Substitutions in a nanobody against ribosomal-protein-alanine N-acetyltransferase

The starting design is a 117-residue nanobody, modeled with all three of its binding loops (CDRs) against a bacterial ribosomal-protein-alanine N-acetyltransferase. The structures and their effects on binding are all computed, and none has been checked by experiment.

Target sequence: MAFPGELLHNVEIRKMVMADVPVVTALDRAEDPDPWTENIFRHELQLPMSHTLLAFGKREQGDRIAGFITFWMAADEVQLHKIVVSWPVRRRGVARKLFQAMTDQALARNLSRATLEVRRTNEAAVKLYETFGYRVTAVRKGYYDETGEDALIMSAELRPAAKPF

Starting design: QVQLQESGGGLVQPGGSLRLSCAASGSISSIYRMGWYRQAPGKQRELVAAIRRGGSSGYADSVKGRFTISRDNAKNTVYLQMNSLKPEDTAVYYCTAFGRGTSDEYWGQGTQVTVSS

The predicted pose of the binder on its target:
């Protein structure tokens, strides 16, 4: 039996660096219906409000990228822009770990709101976001030019307003 | 493939306002993000504001609360409303657009903003 448990037991999260651009771009192209180019990832790494975290599994044969998440932290909110998980490790909690890592960074900066855009048809992602307290707050019809698909705008409050004392 | 037409720069007193415009034409369906950068004499180019197709926006710390980026989808135009202008905002302002292709970075010609009494 190959190493299924070993591959997924030790998923670690770290910041993306420029050297990661080729592997992140390849994963995006393989898994996302609307992939970004290397140049787009290079530009995101240069934006001070943009953050990309990688998930990787520790293995005897070397670390393997399992997914990534790109988000902006600006004004009083975090805005999720992309989350991608490798097909072989889907349903192994990698997306949840990445999403939690983004949420933890937003909480550490005392951001009060979170927003995202998701294809209406991506029910698995919608269910994931609902477990983090997101709810649909708008629908953008025809948002995705390539398919004519609608986008759901989902939002959450990250910290309730402070109680008066 | 994408053409950017800027307008709205000029000379303004400290505390004043200007509105920059950037109209995009050509292969605009490929654009995922537009924005504004600026470059003051002797300084490196810096981000001012960016906006995605879906309307999510972000700002450099130096302009938060004073500048607002917005878009008009019907006109394929992005605006930068600049309020409470300071002499430190004096720069050439460049509209930018980022597409998905291998040569996917587009820049306008730049428009001068000068804040001086």
């Amino acid at each position: 039996m190959a190493f299924p448990g070993e591959l997924l037991h030790n998923v670690e999260i770290r910041k993306m660096v420029m050297a990661d651009v080729p592997v992140v771009t390849a994963l995006d192209r393989a898994e996302d219906p609307d992939p970004w180019t290397e140049n787009i990832f290079r530009h995101e790494l240069q934006l001070p409000m943009s953050h990309t975290l990688l998930a990787f599994g520790k293995r005897e044969q070397g670390d393997r990228i399992a997914g990534f998440i790109t988000f902006w932290m600006a004004a009083d909110e975090v805005q999720l822009h992309k989350i991608v998980v490798s097909w072989p490790v889907r349903r192994r909690g990698v997306a949840r770990k990445l999403f939690q890592a983004m949420t933890d960074q937003a909480l550490a900066r005392n951001l009060s709101r979170a927003t995202l855009e998701v294809r209406r048809t991506n029910e698995a992602a919608v269910k994931l976001y609902e477990t983090f307290g997101y709810r649909v707050t708008a629908v953008r019809k025809g948002y995705y030019d390539e398919t004519g698909e609608d986008a759901l705008i989902m939002s959450a409050e990250l910290r309730p307003a402070a109680k008066p004392f | 493939q994408v053409q950017l037409q800027e307008s709205g720069g000029g000379l303004v007193q400290p505390g004043g306002s200007l509105r920059l415009s950037c109209a995009a034409s050509g292969s605009i369906s490929s654009i995922y993000r537009m924005g504004w950068y600026r470059q003051a004499p002797g300084k490196q180019r810096e981000l001012v504001a960016a906006i995605r197709r879906g309307g999510s926006s972000g700002y450099a710390d130096s302009v938060k609360g004073r500048f607002t980026i917005s878009r008009d989808n019907a006109k394929n135009t992005v605006y930068l409303q600049m309020n409470s202008l300071k002499p430190e905002d004096t720069a050439v302002y460049y509209c930018t657009a980022f597409g998905r292709g291998t040569s996917d970075e587009y820049w306008g010609q730049g428009t001068q903003v000068t804040v001086s009494s």

Numbering runs sequentially along each chain, without an antibody scheme. In CDR1, Tyr32 and Arg33 converge on target Glu44. In CDR2, Ala50 and Arg52 rest against target Trp72, Arg52 also engages target His81, and Arg53 pairs with target Asp145. CDR3 lies along the target helix bearing Asn39, Ile40 and His43, while the nanobody's framework Leu47 meets target Met49. Each candidate is built on the reference, meaning the best design so far, and compared with it.

The first candidate, Gly99Pro, changes a CDR3 glycine that only grazes target Ile40. It is predicted to destabilize the complex and is dropped. No reliable pose emerges, so contacts cannot explain the loss, though proline may restrict a backbone that needs glycine's freedom.

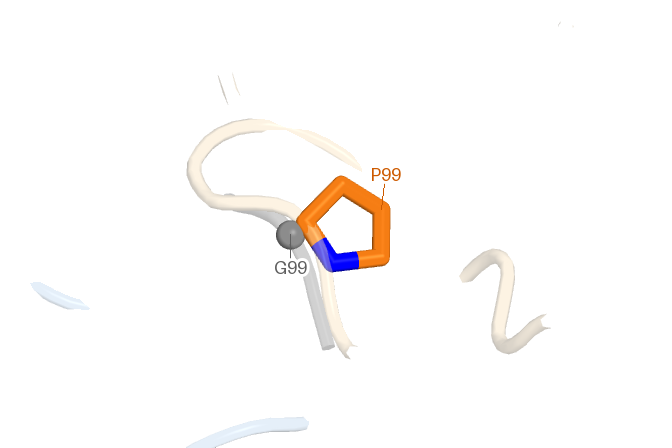
Gly99Pro, with the old residue in gray and the new in orange; target residues, blue in these close-ups, are too distant to appear here. Here and below, any dashes link polar atoms that lie close in one sampled model; only those that persist from model to model count as bonds in the text.

Gly54Ala adds a methyl group in CDR2, where the glycine backbone hydrogen-bonds to target Arg140 and Tyr143. Predicted affinity is essentially unchanged, and the reference stays. Alanine gives up those bonds and rests against target Glu117. Thr102 gains packing while Arg53 and Arg100 lose some, so the changes may cancel.

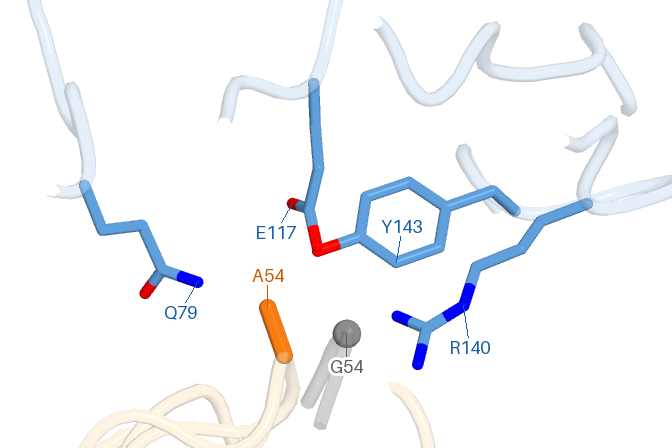
Gly54Ala with target Gln79, Glu117, Arg140 and Tyr143.

Gly58Met/Gly101Ile enlarges two glycines, the first lightly touching target Met49, Trp72 and Ala74, the second brushing target Thr37. The pair is inferior by the score. It cannot be placed with confidence; crowding is plausible, but either substitution could be responsible.

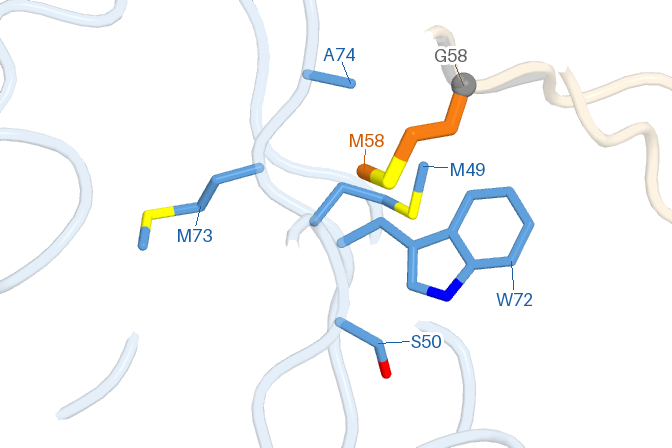
Gly58Met overlaid on the earlier design's pose, with target Met49, Trp72 and Ala74.

Ala50Phe/Arg100Thr replaces the alanine against target Trp72 and the arginine that forms a salt bridge with target Asp34 and lies along target Ile40. The predicted loss is large. There is no dependable pose to inspect, but phenylalanine may overfill the space beside the tryptophan, and threonine has neither arginine's reach nor its charge.

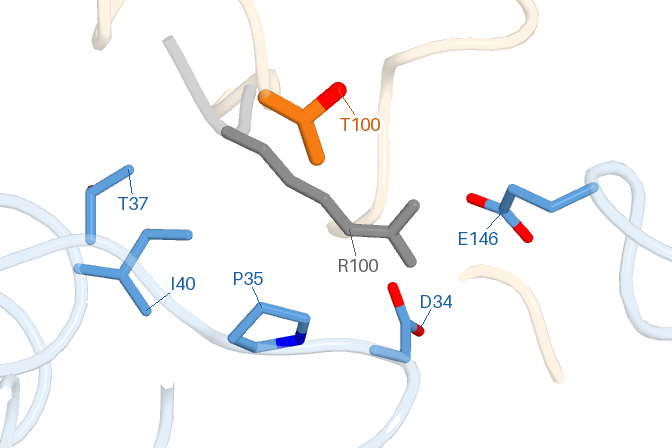
Arg100Thr overlaid on the earlier design's pose, with target Asp34, Pro35, Thr37 and Ile40.

Ser57Asp puts an acid at a CDR2 position whose backbone hydrogen-bonds to target Gln79. Predicted affinity decreases. The binding geometry is uncertain, though a carboxylate might be poorly solvated near target Trp72 and Ala74.

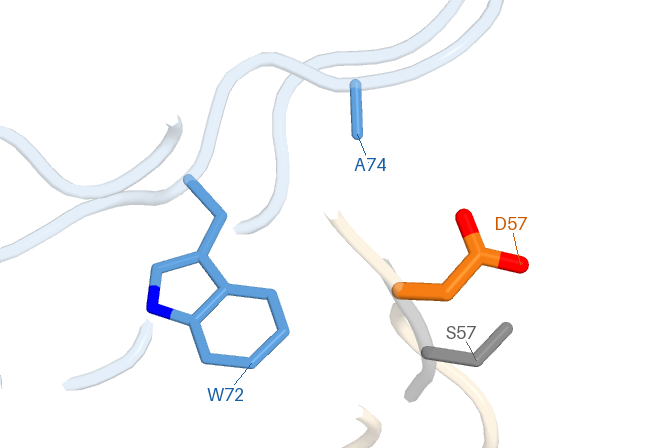
Ser57Asp beside target Trp72 and Ala74.

Gly58Met is next tried alone, at the glycine skirting target Met49, Trp72 and Ala74. It is predicted to be damaging, again without a trustworthy pose. Methionine here is therefore enough for a loss without Gly101Ile, perhaps because this stretch of CDR2 has little room against the target.

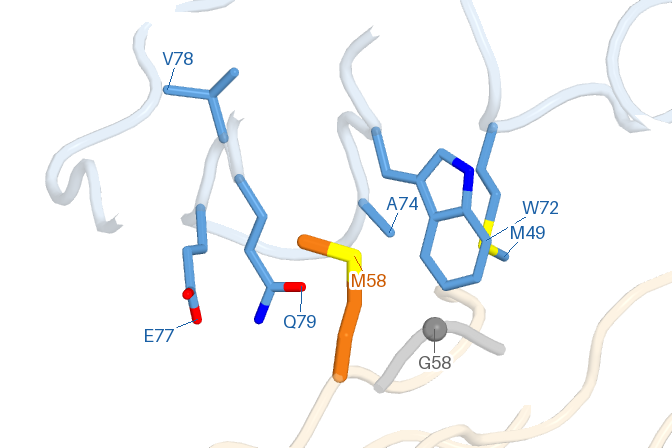
Gly58Met with target Met49, Trp72, Ala74 and Gln79.

Gly54Ser/Thr102Glu alters the glycine bonded to target Arg140 and Tyr143, along with a CDR3 threonine that has no consistent partner. The pair is predicted to stabilize the complex and becomes the reference. Unlike alanine, Ser54 keeps both backbone bonds, and it also leans on target Tyr143. Glu102 only skims target Asn39 and Arg42. Arg52 gains a salt bridge to target Glu44 and Arg100 a bond to the backbone of target Pro35, while Arg53 loses packing against target Asp145. The benefit may come from this wider adjustment, and neither substitution can claim it alone.

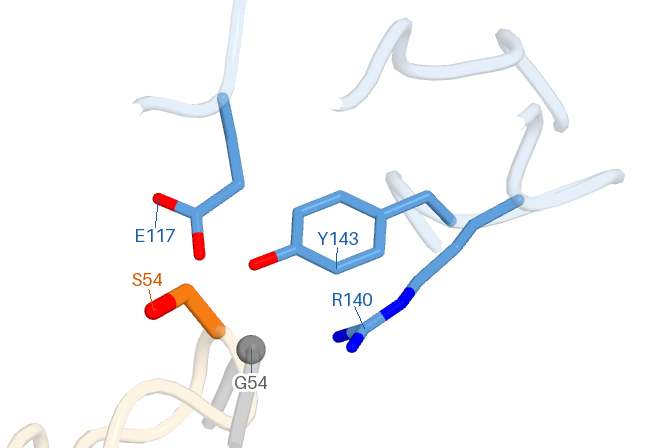
Gly54Ser with target Glu117, Arg140 and Tyr143.

Ser57Tyr brings an aromatic ring to the position bonded through its backbone to target Gln79. The result is a predicted gain, and tyrosine is carried forward. The backbone bond persists, with no steady new contact from the ring. Lys64 now bonds to the backbone of target Ala75 and Gly99 to target Asn39, while the bonds from Arg100 to target Pro35 and Glu105 to target His43 lapse. The effect may be indirect, through how the nanobody settles.

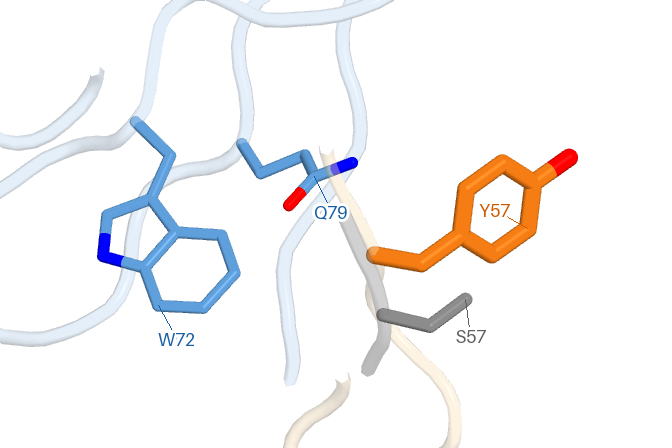
Ser57Tyr beside target Trp72 and Gln79.

Ser29Arg/Tyr57Val changes a CDR1 serine with no regular contact and the tyrosine whose backbone holds target Gln79. The pair is predicted to be tolerated, with no clear gain, and is not adopted. Val57 keeps the backbone bond, and Arg29 scarcely reaches target Asp145. Glu105 recovers its bond to target His43, but Tyr32, Ser56 and Lys64 lose hydrogen bonds. An aromatic ring at position 57 seems dispensable, unless Arg29 is compensating.

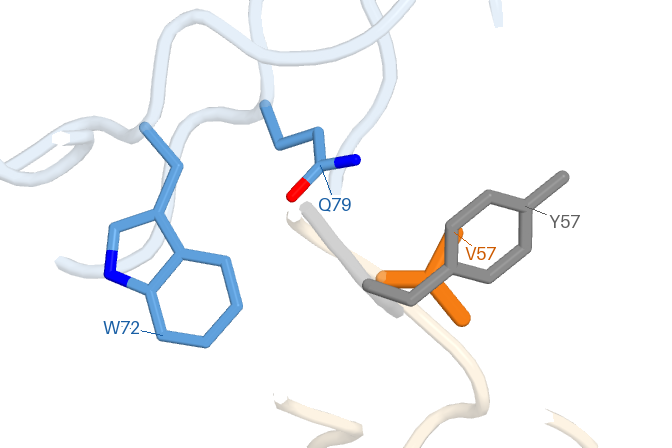
Tyr57Val beside target Trp72 and Gln79.

Arg33His/Arg100Phe exchanges two arginines. Arg33 pairs with target Glu44 and lies against target Leu47 and Trp72, while Arg100 contacts target Ile40 and bonds through its backbone to target Thr37. Predicted affinity decreases sharply. His33 engages target His43 instead, and Phe100 retains only the contact with target Ile40. Losing the salt bridge is a likely contributor, although the two effects cannot be separated.

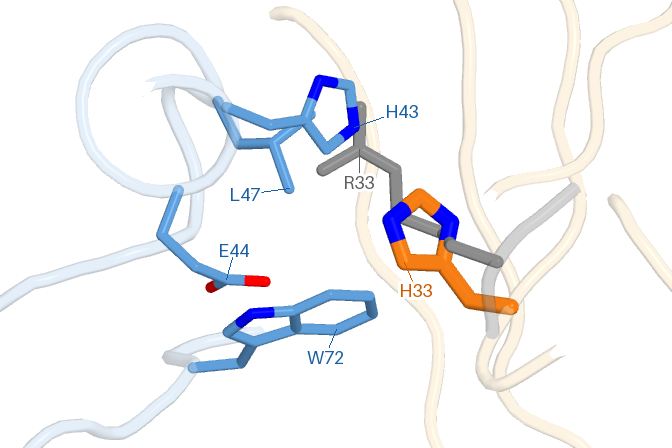
Arg33His with target His43, Glu44, Leu47 and Trp72.

Ser56Arg/Asp104His replaces a serine hydrogen-bonded to target Glu117 and an aspartate now just touching target Asn39. This candidate is inferior by the score. Yet Arg56 forms a salt bridge with target Glu117 and bonds to target Thr115, and His104 bonds to target Asn39 and His43. Tyr32 loses its bond to target Glu44, and Lys64 and Gly99 lose theirs too, suggesting that the new contacts come at the expense of the existing fit.

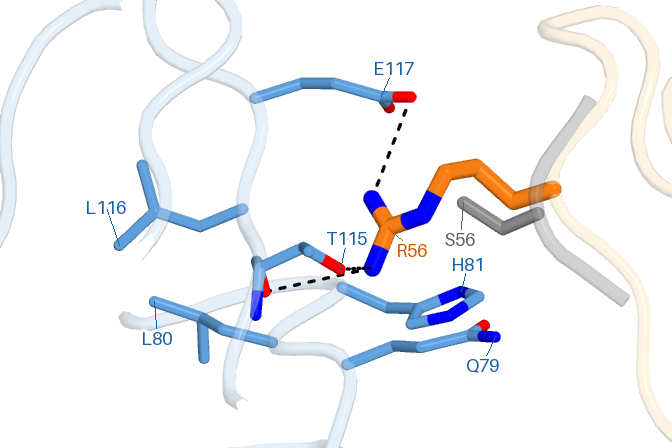
Ser56Arg with target Gln79, His81, Thr115 and Glu117.

In Tyr32Val/Ser56Asn, the outgoing tyrosine lies on target Ile40 and bonds to target Glu44, and the serine bonds to target Glu117. The combination is predicted to destabilize the complex. Asn56 keeps the serine's partner and adds target His81, but Val32 hardly reaches target Ile40, and Ala50 loses its packing against target Trp72. The loss of tyrosine's ring and hydroxyl may outweigh what asparagine adds.

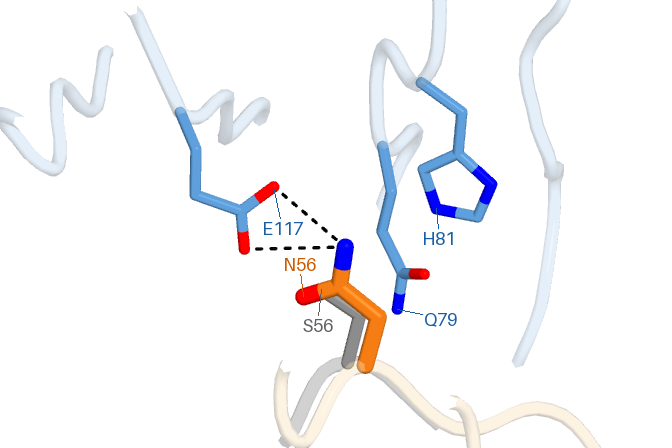
Ser56Asn with target Gln79, His81 and Glu117.

Arg53Tyr/Gly55Asp changes the arginine paired with target Asp145 and a glycine at the fringe of target Arg140. A predicted loss follows. Asp55 forms a salt bridge with target Arg140, while Tyr53 finds no lasting partner. Trading one ion pair for another does not explain the result; the CDR2 turn may accommodate one of the new residues poorly.

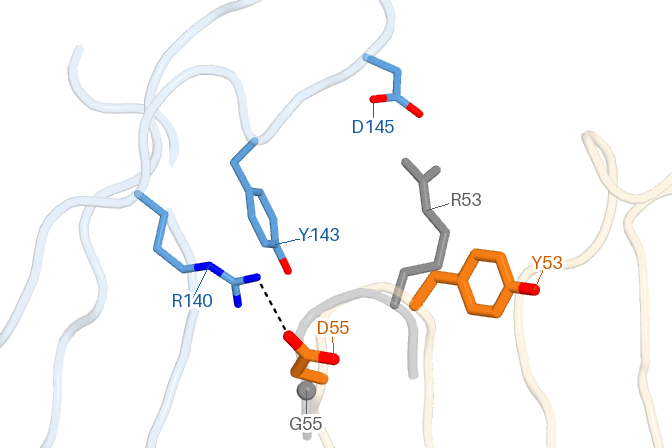
Arg53Tyr/Gly55Asp with target Arg140, Tyr143 and Asp145.

Arg100His acts alone on the residue that contacts target Ile40 and bonds through its backbone to target Thr37. It is predicted to be damaging. Histidine keeps both interactions, and only the distant bond from Lys64 to target Ala75 disappears. Local contacts thus explain little, but a long, positive side chain may better suit the neighborhood of target Asp34.

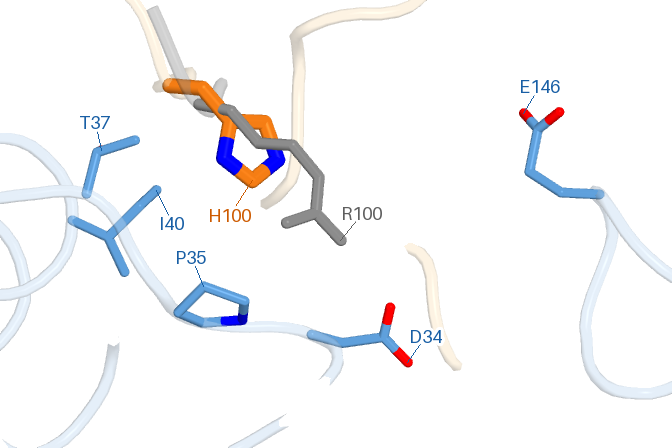
Arg100His with target Asp34, Thr37, Ile40 and Glu146.

Arg53Pro/Phe98Leu replaces the arginine paired with target Asp145 and the phenylalanine against target His43. The pair is predicted to be advantageous and becomes the reference. Pro53 only brushes target Tyr143, and Leu98 maintains the histidine contact. Tyr32 gains packing against target Trp36 and Glu44, as does Glu102 against target Thr37, although Lys64, Gly99 and Arg100 lose hydrogen bonds. Proline may steady CDR2, or leucine may allow a closer fit against the helix. In either case, the salt bridge at position 53 appears expendable.

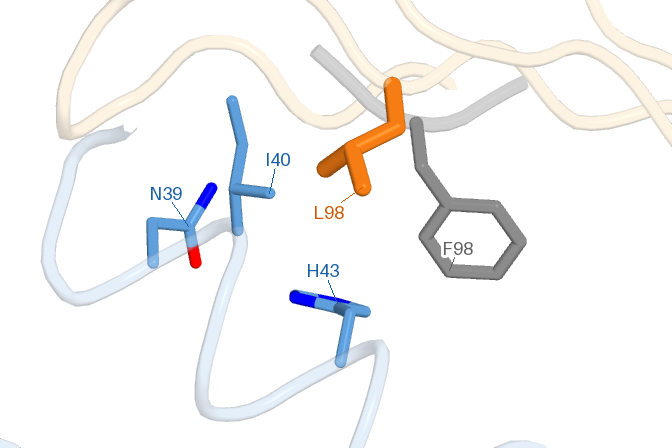
Phe98Leu with target Asn39, Ile40 and His43.

Arg52His/Gly101Arg alters the arginine that lies against target Trp72 and His81 and hydrogen-bonds to the latter, plus a glycine grazing target Thr37 and Asn39. The candidate is far inferior by the score. His52 keeps the packing without the bond, Arg101 makes little contact, and Glu102 loses its bond to the backbone of target Asn39. The missing polar contacts may account for the decline.

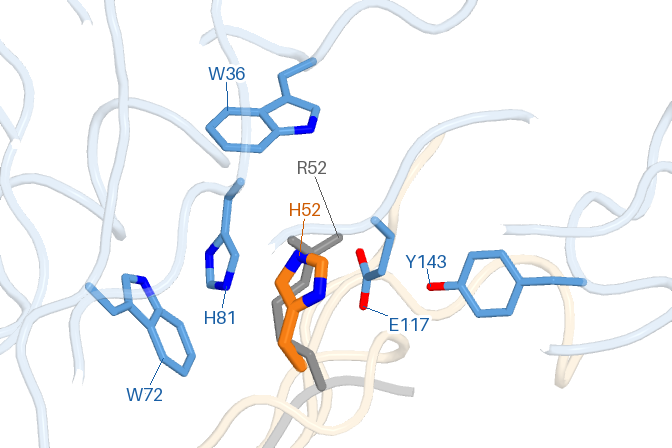
Arg52His, from the pair with Gly101Arg, amid target Trp36, Trp72, His81, Glu117 and Tyr143.

Arg52His/Gly99Leu combines the same change beside target Trp72 and His81 with one at the glycine next to target Ile40. Predicted affinity again decreases steeply. His52 merely skims target Tyr143, Leu99 has no stable contact, and both Tyr32 and Glu102 lose interactions, which suggests loosening across all three loops.

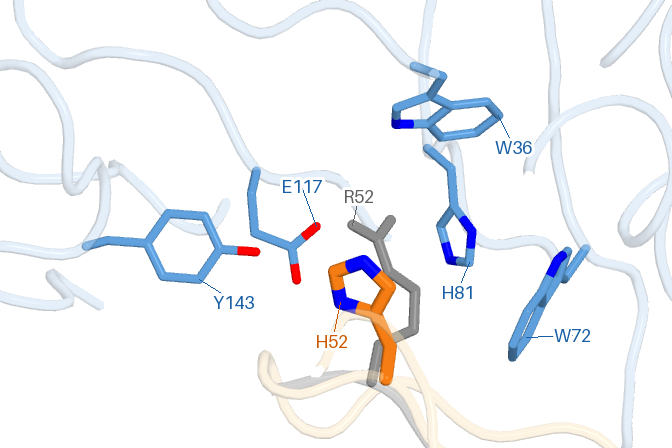
Arg52His, from the pair with Gly99Leu, amid target Trp36, Trp72, His81, Glu117 and Tyr143.

Arg52His by itself isolates the change at the residue contacting target Trp72 and His81. It brings a large predicted loss, so neither earlier companion is needed for that outcome. Histidine still touches both rings but lacks the hydrogen bond. Ser56 picks up target Gln79 as Tyr57 releases it, and Tyr32 and Ser54 lose packing. Arginine's length, hydrogen bonding and charge near target Glu117 probably help organize this part of the interface.

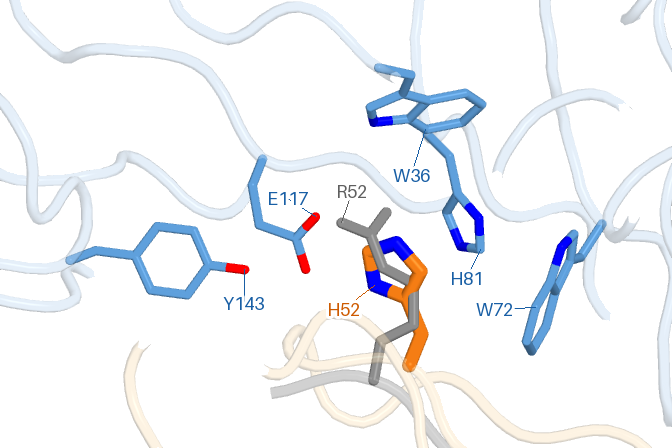
Arg52His alone, amid target Trp36, Trp72, His81, Glu117 and Tyr143.

The best design overall carries Arg53Pro/Gly54Ser/Ser57Tyr/Phe98Leu/Thr102Glu. It is far superior to the start by the score, and its interface is modeled with confidence.

Final design: QVQLQESGGGLVQPGGSLRLSCAASGSISSIYRMGWYRQAPGKQRELVAAIRPSGSYGYADSVKGRFTISRDNAKNTVYLQMNSLKPEDTAVYYCTALGRGESDEYWGQGTQVTVSS

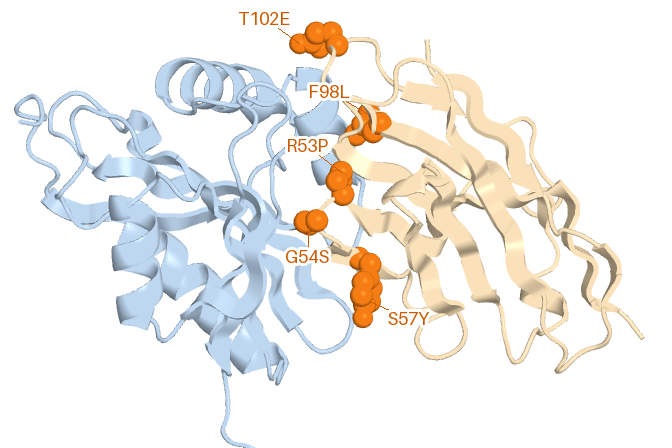
The whole final complex, with the target pale blue, the nanobody pale orange and the side chains that differ from the start as orange spheres.

The predictions favor a binder that meets this acidic and aromatic surface with long, positive side chains. The clearest case is Arg52 against target Trp72 and His81, followed by Arg100 at target Asp34 and Ile40; histidine is a poor replacement for either. Tyr32 and Arg33 around target Glu44 also appear worth keeping, although each is changed only alongside another position.

Around that core, the models favor an uncharged residue such as tyrosine at position 57, with its backbone bonded to target Gln79. They also favor two pairs whose members are not tested separately. One is Ser54, which in the final model bonds to target Glu117 and rests on target Tyr143, with Glu102, which bonds to the backbone of target Glu38 and Asn39. The other is Pro53 in the CDR2 turn with a nonpolar Leu98 against target His43.

The predictions argue against aspartate at 57, methionine at 58 and proline at 99, and less directly against bulk at 50 and 101. New salt bridges from positions 55 and 56 appear only in candidates with predicted losses, so an added contact is best judged by how the whole modeled interface responds.